An arginine on a helix of a BrnT family toxin, flanked by a tyrosine and a histidine, lies where both chains of an antibody Fv meet the target. Nearby strands offer a patch of mostly nonpolar side chains.

The target sequence is: MKREILIEWDRKSSDHIYRHNISEKEVENVVNGRILIRNTSRKEEKLKEVIGESYERILFIVLKLYGNRYKVITARDATRAEKRLYMKRGK

The starting Fv is: VH: QVQLVQSGAEVKKPGASVKVSCKAFGYTFTGHGLHWVRQAPGQGLEWVGWIQPKDGYTNYAQKFQGRVTMTRDTSISTAYMELSRLRSDDTAVYYCARVSRTENGLDIWGQGTMVTVSS VL: DIQMTQSPSSVSASVGDRVTIACRASESVYFLLNWYQQRPGKAPQLLIYAASGLQSGVPSRFSGSGSGTDFTLTINSLQPEDFATYYCQQFFDTPLTFGGGTKLEIK

Predicted complex (target, then binder):
């Protein structure tokens, strides 16, 4: 059963991902597709790390839960190591 | 090799404008954001703004809004920063720097362009 | 704007020493904090990204730590080439502000 990740966009998050040549649509494609999810060990921040694909582009996205929606803290292209982890599907 | 090469030093009078160029080599110019950072003599680093080369989107620090214009020509992999209505406190080295796609930092810097504003 | 405060503004040390440099943000920048090294007359160079990631080609004697508002750069066993100025920069929200710098000088 697939858990829905609903994103609330604001100026900060939109501007941030755009600095990395990433669109809101690409992030939406990732979170609505097959993803590898990890929670961070940072207890106070409660960040969720997401690795997923938009077409042939693999992204690394960090989300924070805000009420019943998530805000994007950062997004970037996945590193070679993160791509390997995603492809293994050890999730 | 990946590098950013900037235009030469400029000497200007107050009230003039300056346009600094930054040419990219060895990487896909439109795949990385390009930032401009300045440093007055003996001072720290100050972020001026950035441009998205693929579509020309820009964002400037508030103190430069209305005086700075960043542009690019993707056919020659070159970005430009123009600063108008120059004053003596605009004297600085101006750097261009690209954003890493996977490291969230400015990983390649130009050599810097000294702009001197004096009467 | 997010204010970045570095301390100390300068430090005098000897080859072989261990040095720590602090950077504090006025609000959380999560882990989106970079460190740069600038040698006299040269452009800055990326040392540390995302608080603790070591940029390619940077010696392992450099390390970064912290999250939220408090960050440190540590240099173990200083070498002659490490005498330079170090800047932190938050990469969370525009303007992408730098700390005031820390000048590391030979004792």
């Amino acid at each position: 059963m697939k858990r829905e990740i609903l994103i609330e966009w604001d100026r900060k998050s939109s501007d941030h991902i755009y600095r990395h040549n990433i669109s809101e649509k690409e992030v939406e494609n990732v979170v609505n597709g097959r993803i590898l999810i990890r929670n961070t060990s940072r207890k106070e921040e409660k960040l969720k790390e997401v690795i997923g694909e938009s077409y042939e582009r693999i992204l690394f996205i960090v989300l924070k839960l805000y009420g019943n929606r998530y805000k994007v803290i950062t997004a970037r292209d996945a590193t070679r190591a993160e791509k390997r982890l995603y492809m293994k599907r050890g999730k | 090799q990946v590098q950013l090469v900037q235009s030469g030093a400029e000497v200007k009078k107050p009230g003039a404008s300056v346009k600094v160029s930054c040419k990219a080599f060895g990487y896909t110019f439109t795949g990385h954001g390009l930032h401009w950072v300045r440093q007055a003599p003996g001072q720290g680093l100050e972020w001026v703004g950035w441009i998205q080369p693929k579509d020309g989107y820009t964002n400037y620090a508030q103190k430069f809004q209305g005086r700075v214009t960043m542009t690019r020509d993707t056919s020659i992999s070159t970005a430009y920063m123009e600063l108008s209505r120059l004053r003596s406190d605009d004297t600085a080295v101006y750097y261009c720097a690209r954003v890493s796609r996977t490291e969230n930092g400015l990983d390649i810097w130009g050599q810097g362009t000294m702009v001197t504003v004096s009467s | 704007d997010i204010q970045m405060t570095q301390s100390p503004s300068s430090v005098s040390a000897s080859v072989g020493d261990r040095v720590t440099i602090a950077c504090r943000a006025s609000e959380s920048v999560y882990f989106l904090l970079n460190w740069y090294q600038q040698r006299p007359g040269k452009a800055p160079q990326l040392l540390i990204y995302a608080a603790s990631g070591l940029q390619s080609g940077v010696p392992s004697r450099f390390s970064g730590s912290g999250s939220g508002t408090d960050f440190t750069l540590t240099i173990n066993s200083l070498q002659p080439e490490d005498f330079a100025t170090y800047y932190c920069q938050q990469f969370f929200d525009t303007p992408l502000t730098f700390g005031g710098g820390t000048k590391l000088e030979i004792k």

Every structure and outcome here is a computed prediction, untested by experiment. Binder residues carry HC for the heavy chain or LC for the light chain, and unprefixed residues, such as that arginine, Arg19, belong to the target. Numbering runs sequentially along each chain rather than following an antibody scheme.

Here is the call for LC L96E: predicted binding is flat. In the starting design, LC Leu96 of CDR-L3 rests against Arg19. Glutamate keeps that contact and adds a salt bridge, but the cost of taking a charge out of water may cancel the benefit. The starting design remains the best so far.

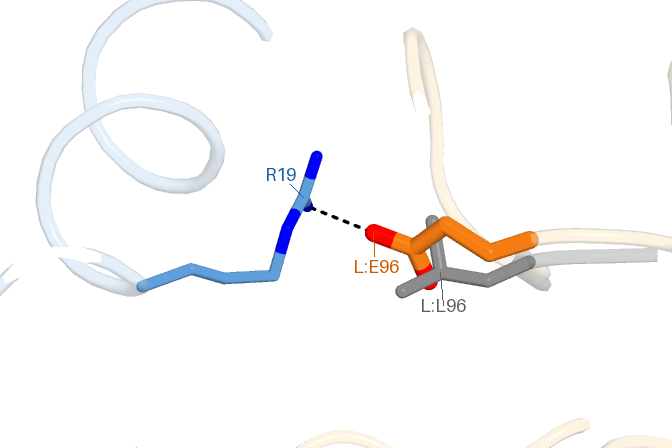
LC L96E beside Arg19, with the old side chain in gray, the new one in orange and the target in blue. In every panel, a dashed line is a polar contact in that particular model; the text goes by what most predictions agree on, which may be fewer bonds.

LC L96K renders the binder far less potent at binding the target in the prediction. Where leucine lay against Arg19, lysine cannot be placed with any certainty. Repulsion between the positive charges is a likely cause, though there is no dependable geometry to confirm it. Leucine stays.

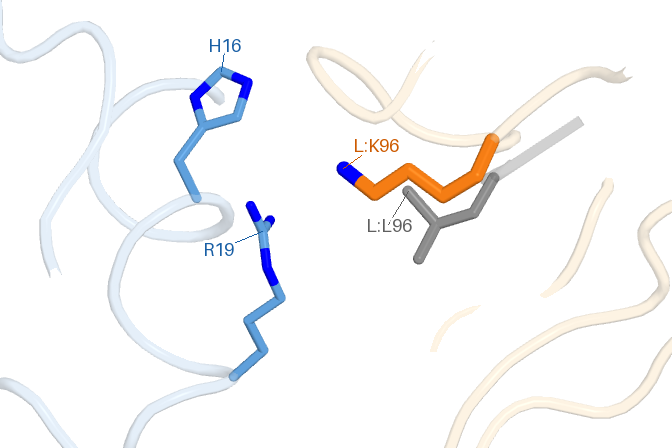
LC L96K with the target's His16 and Arg19.

Modelled binding after HC D55S is about the same. HC Asp55 in CDR-H2 hydrogen bonds to Tyr18, whereas the shorter serine hardly reaches it, and LC Tyr30 also loses contact with Leu47. The hydrogen bond seems to be worth little, perhaps because water can replace it. The edit is not kept.

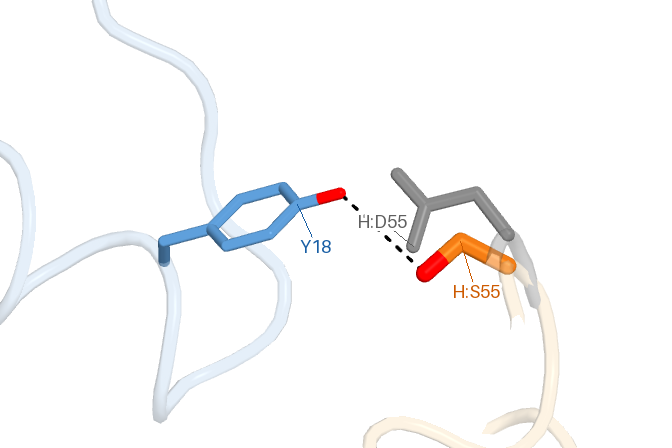
HC D55S with the target's Tyr18.

When you put LC Y30M into the binder, predicted affinity for the target falls. LC Tyr30 in CDR-L1 spreads across Glu45, Leu47, Lys64 and Ile73. Methionine retains only Glu45 and Ile73, and the backbone of LC Phe92 loses its hydrogen bond to His16. A broad, rigid ring probably covers this surface better than a flexible chain can, and tyrosine stays.

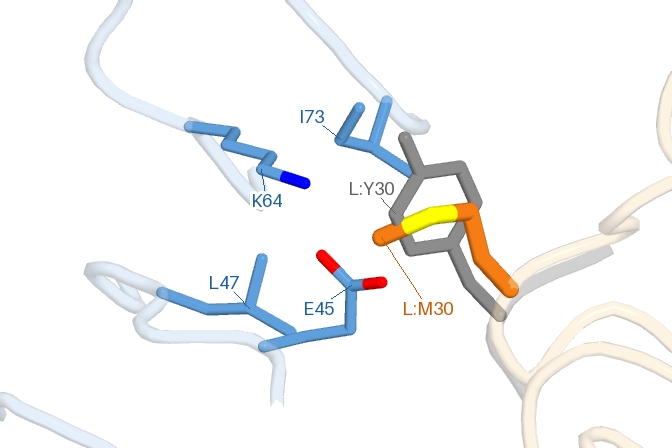
LC Y30M with the target's Glu45, Leu47, Lys64 and Ile73.

What happens to computed binding with HC Q52R is that it stays put. HC Gln52 in CDR-H2 lies against Tyr18 and hydrogen bonds to its backbone. Arginine does the same, bonds further to Tyr18 and reaches Asn21, while the backbone of LC Phe91 gains a bond to Arg19. These extra contacts bring no evident advantage, and the edit is dropped.

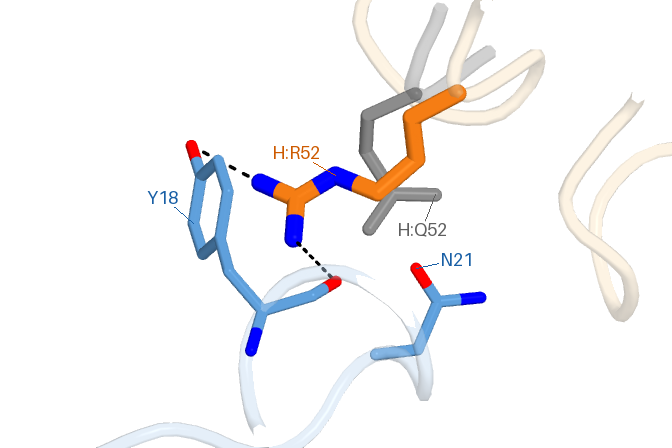
HC Q52R with the target's Tyr18 and Asn21.

Here is the call for HC G33S: predicted binding is up. HC Gly33 in CDR-H1 has no lasting contact with the target. Serine settles against Arg19 and hydrogen bonds to its backbone, so a small polar side chain appears to fill unused space and find a partner there. This becomes the best design so far.

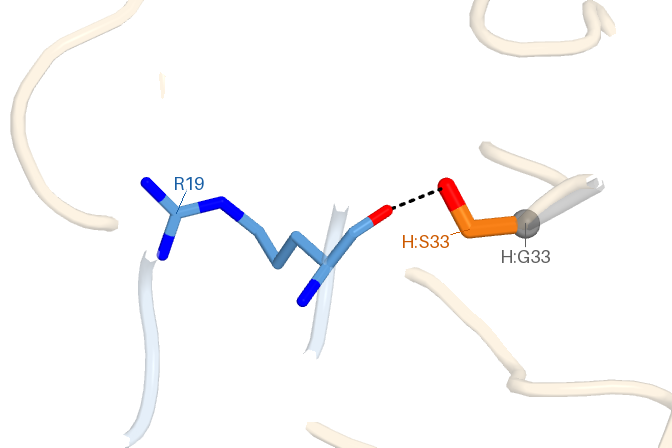
HC G33S with the target's Arg19.

HC N104D is predicted to render the binder neither more nor less potent. HC Asn104 in CDR-H3 sits against His20 and hydrogen bonds to it and to Thr74. Aspartate, nearly identical in shape, preserves the His20 contacts but gives up Thr74, which suggests that this bond is dispensable. Asparagine is retained.

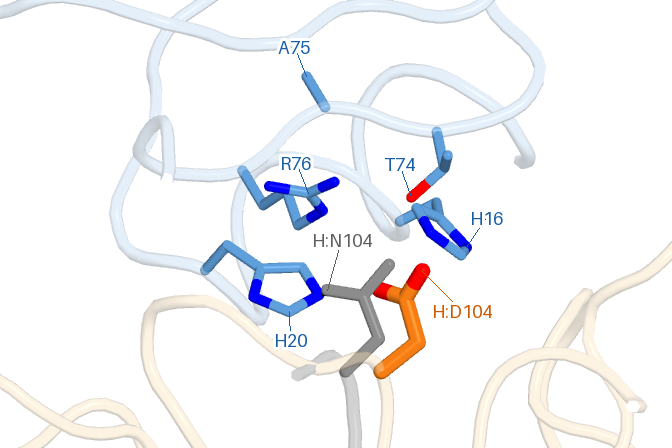
HC N104D with the target's His16, His20, Thr74, Ala75 and Arg76.

Modelled binding after LC F91Y is stronger. Either ring at this CDR-L3 position leans on His20, but with tyrosine the backbone also hydrogen bonds to His16 and Arg19. The backbone of HC Gly31 gains a bond to Asn21, HC Asn104 trades Thr74 for the backbone of Ala75, and LC Leu96 slips away from Arg19. Since the tyrosine's new bonds come from its main chain, the added hydroxyl may act indirectly by reseating the loop. The edit joins HC G33S in the best design so far.

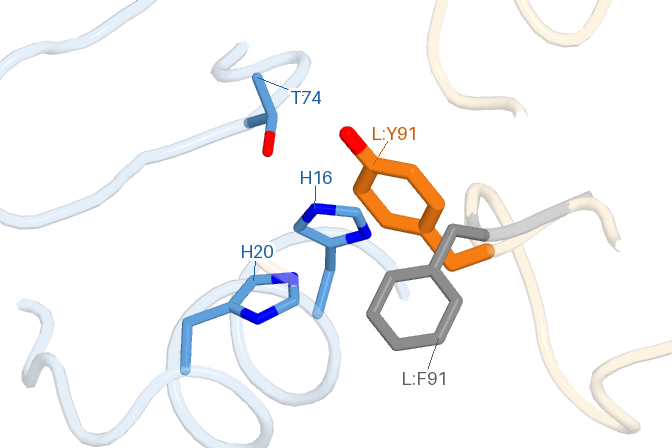
LC F91Y with the target's His16, His20 and Thr74.

When you put LC F31Q into the binder, expected affinity falls sharply. LC Phe31 in CDR-L1 nestles among Arg42, Leu47, Val62 and Thr74, whereas glutamine only grazes Arg42. Other contacts shift in both directions, including the loss of HC Thr102 against Thr79. The simplest reading is that a polar amide cannot replace a ring on this largely greasy patch. Phenylalanine stays.

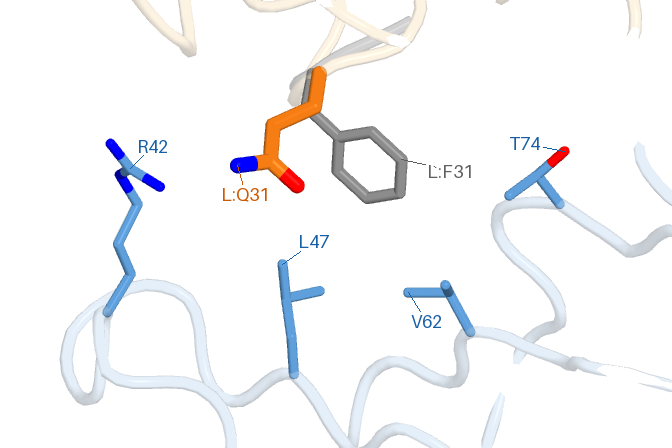
LC F31Q with the target's Arg42, Leu47, Val62 and Thr74.

What happens to predicted binding with HC G31L is that it hardly moves. HC Gly31 in CDR-H1 hydrogen bonds to Asn21 through its backbone. Leucine loses that bond and merely brushes Asn21, but HC Gln52 picks up a bond to the same residue, which may compensate. The edit is left behind.

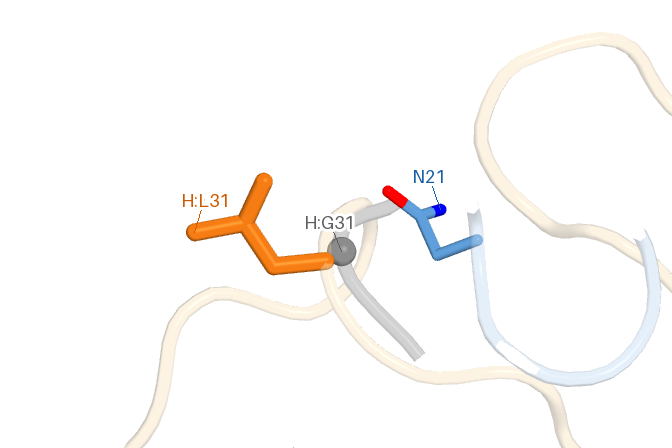
HC G31L with the target's Asn21.

Here is the call for LC D93Q: computed binding is flat. LC Asp93 in CDR-L3 lies along Lys12 and forms a salt bridge with it. Glutamine keeps the contact and substitutes a hydrogen bond, so a neutral polar partner seems to serve this lysine about as well. Aspartate remains.

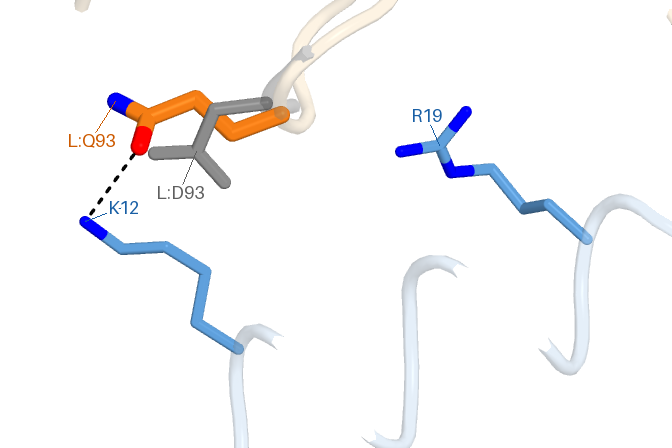
LC D93Q with the target's Lys12 and Arg19.

HC V99Q renders the binder neither more nor less potent in the prediction. HC Val99 in CDR-H3 only skims His20, and glutamine is similarly marginal against Arg19 and His20. HC His35 and LC Leu96 gain contact with Arg19, but the backbone of LC Phe92 loses its bond there, and contacts with Tyr18 and Ala75 also lapse. The changes may simply offset one another, and valine stays.

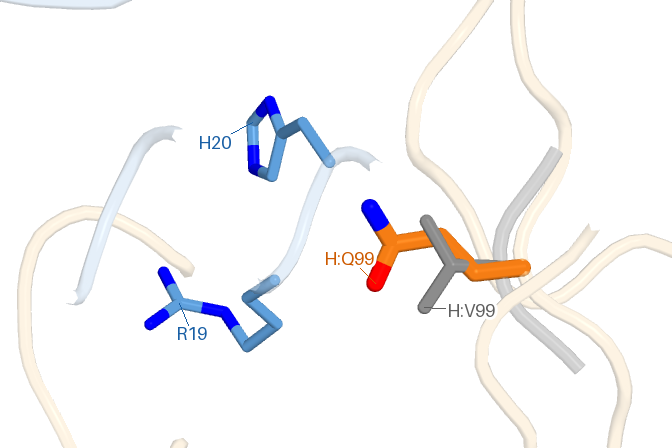
HC V99Q with the target's Arg19 and His20.

Predicted binding after LC L96E, now made alongside HC G33S and LC F91Y, is stronger. Leucine scarcely reaches Arg19 in this background, while glutamate presses against it and forms a salt bridge. HC His35 also closes on Arg19 and HC Gln52 engages Asn21, although HC Gly31 loses Asn21, HC Asn104 loses Ala75 and LC Phe31 loses Leu47.

The same salt bridge brings no gain in the starting design. Perhaps the intervening edits hold Arg19 in a better position, or leave leucine with less to contribute. Either way, an edit's value can depend on its surroundings. This is now the best design so far.

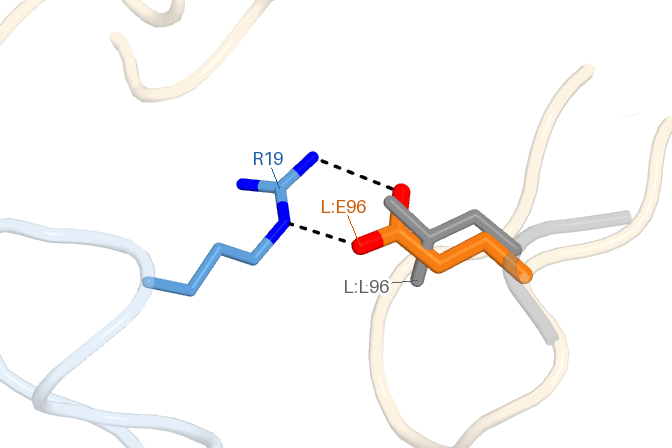
LC L96E with the target's Arg19.

When you put LC F92K into the binder, modelled affinity holds. LC Phe92 in CDR-L3 touches Lys12 and bonds to it through its own backbone. With lysine, the backbone bonds to His16 instead, and LC Tyr30 loses a hydrogen bond to Lys64. A position that works largely through its main chain may care little about its side chain. The edit is not carried forward.

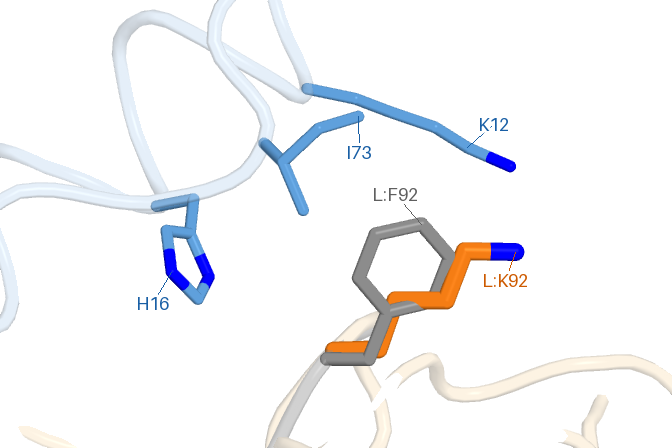
LC F92K with the target's Lys12, His16 and Ile73.

What happens to predicted binding with LC L32Y is that it drops steeply. LC Leu32 in CDR-L1 rests on Thr74, and tyrosine extends to Ile73 as well. However, LC Tyr30 loses Ile73, and LC Phe31 loses Val62 and Thr74. The bulkier ring probably crowds its neighbours off the strands, and gains elsewhere, including a salt bridge from LC Asp93 to Lys12, do not make up for it. Leucine stays.

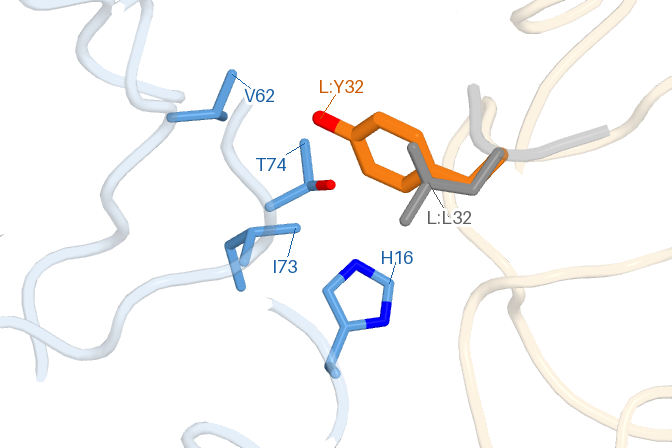
LC L32Y with the target's His16, Val62, Ile73 and Thr74.

Here is the call for HC R101E: expected binding is flat. HC Arg101 in CDR-H3 makes a salt bridge and a backbone-to-backbone hydrogen bond with Asp77, but sits near the like-charged Arg57. Glutamate surrenders those bonds and meets a like charge of its own in Asp77. Mixed charges here may suit neither residue fully, and a new bond from LC Ser28 to Glu45 may soften the loss. Arginine is retained.

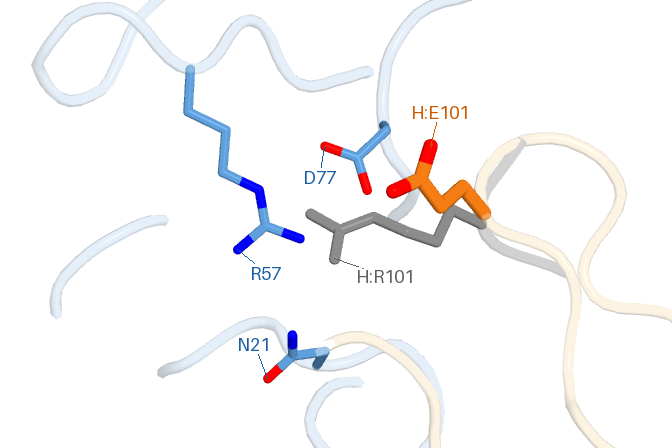
HC R101E with the target's Asn21, Arg57 and Asp77.

HC N104R is predicted to render the binder less potent. Arginine keeps the backbone bond that asparagine makes to Arg19, but loses the hydrogen bond to His20 and brings positive charge close to Arg76. Along the loop, HC Arg101 loses its backbone bond with Asp77 and HC Thr102 leaves Thr79. Since aspartate is tolerated here in an earlier design, length or positive charge is the likely trouble. The edit is dropped.

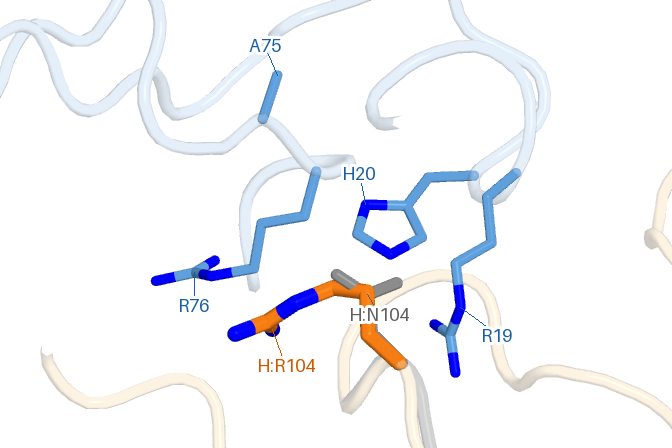
HC N104R with the target's Arg19, His20, Ala75 and Arg76.

Computed binding after HC Q52N is about the same. Like glutamine, the shorter asparagine lies against Tyr18 and bonds to its backbone, but it no longer reaches Asn21. HC Lys54 and the backbone of HC Gly31 bond to Asn21 instead, plausibly covering the gap. Glutamine stays.

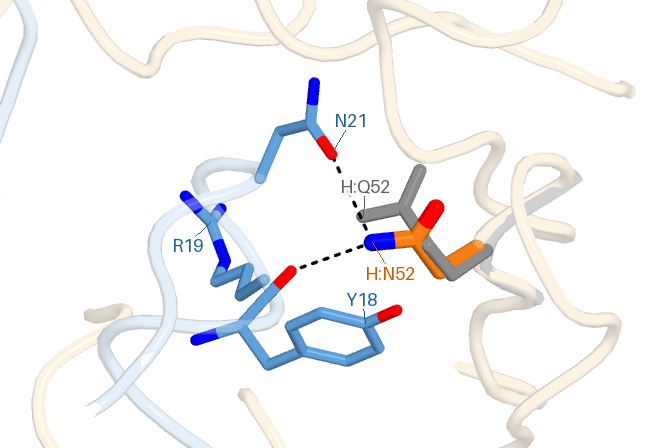
HC Q52N with the target's Tyr18, Arg19 and Asn21.

The best design overall carries HC G33S, LC F91Y and LC L96E. It is predicted to bind far better than the start, and its interface is modelled with confidence.

Its sequence is: VH: QVQLVQSGAEVKKPGASVKVSCKAFGYTFTGHSLHWVRQAPGQGLEWVGWIQPKDGYTNYAQKFQGRVTMTRDTSISTAYMELSRLRSDDTAVYYCARVSRTENGLDIWGQGTMVTVSS VL: DIQMTQSPSSVSASVGDRVTIACRASESVYFLLNWYQQRPGKAPQLLIYAASGLQSGVPSRFSGSGSGTDFTLTINSLQPEDFATYYCQQYFDTPETFGGGTKLEIK

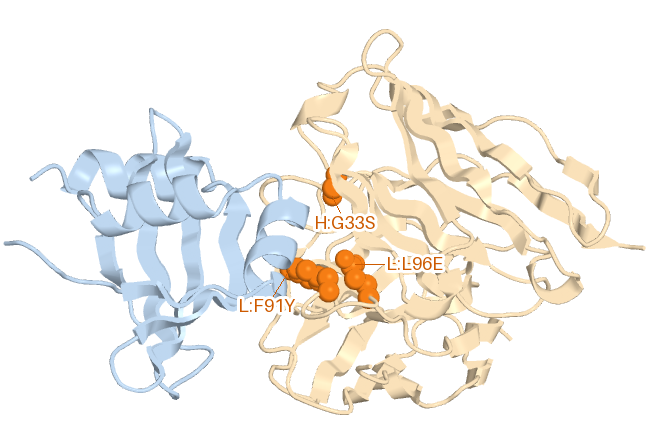
The whole final complex, with the target in pale blue, the binder in pale orange and the side chains of HC G33S, LC F91Y and LC L96E as orange spheres.

The predictions favor a binder that surrounds Arg19 and its helix. That means a small hydrogen-bonding serine at HC 33, tyrosine at LC 91 against His16, Arg19 and His20, and, with those in place, glutamate at LC 96 to pair with the arginine's charge. On the strands, they favor keeping the rings of LC Tyr30 and LC Phe31 over Leu47, Val62, Ile73 and Thr74, with the smaller LC Leu32 leaving them room. HC 104 suits a short polar side chain that can hydrogen bond to His20.

The edits tried at HC 31, 52, 55, 99 and 101 and at LC 92 and 93 make little predicted difference, even when they add contacts. What the predictions warn against is positive charge facing Arg19 or Arg76, loss of either CDR-L1 ring, and extra bulk that displaces those rings from the target.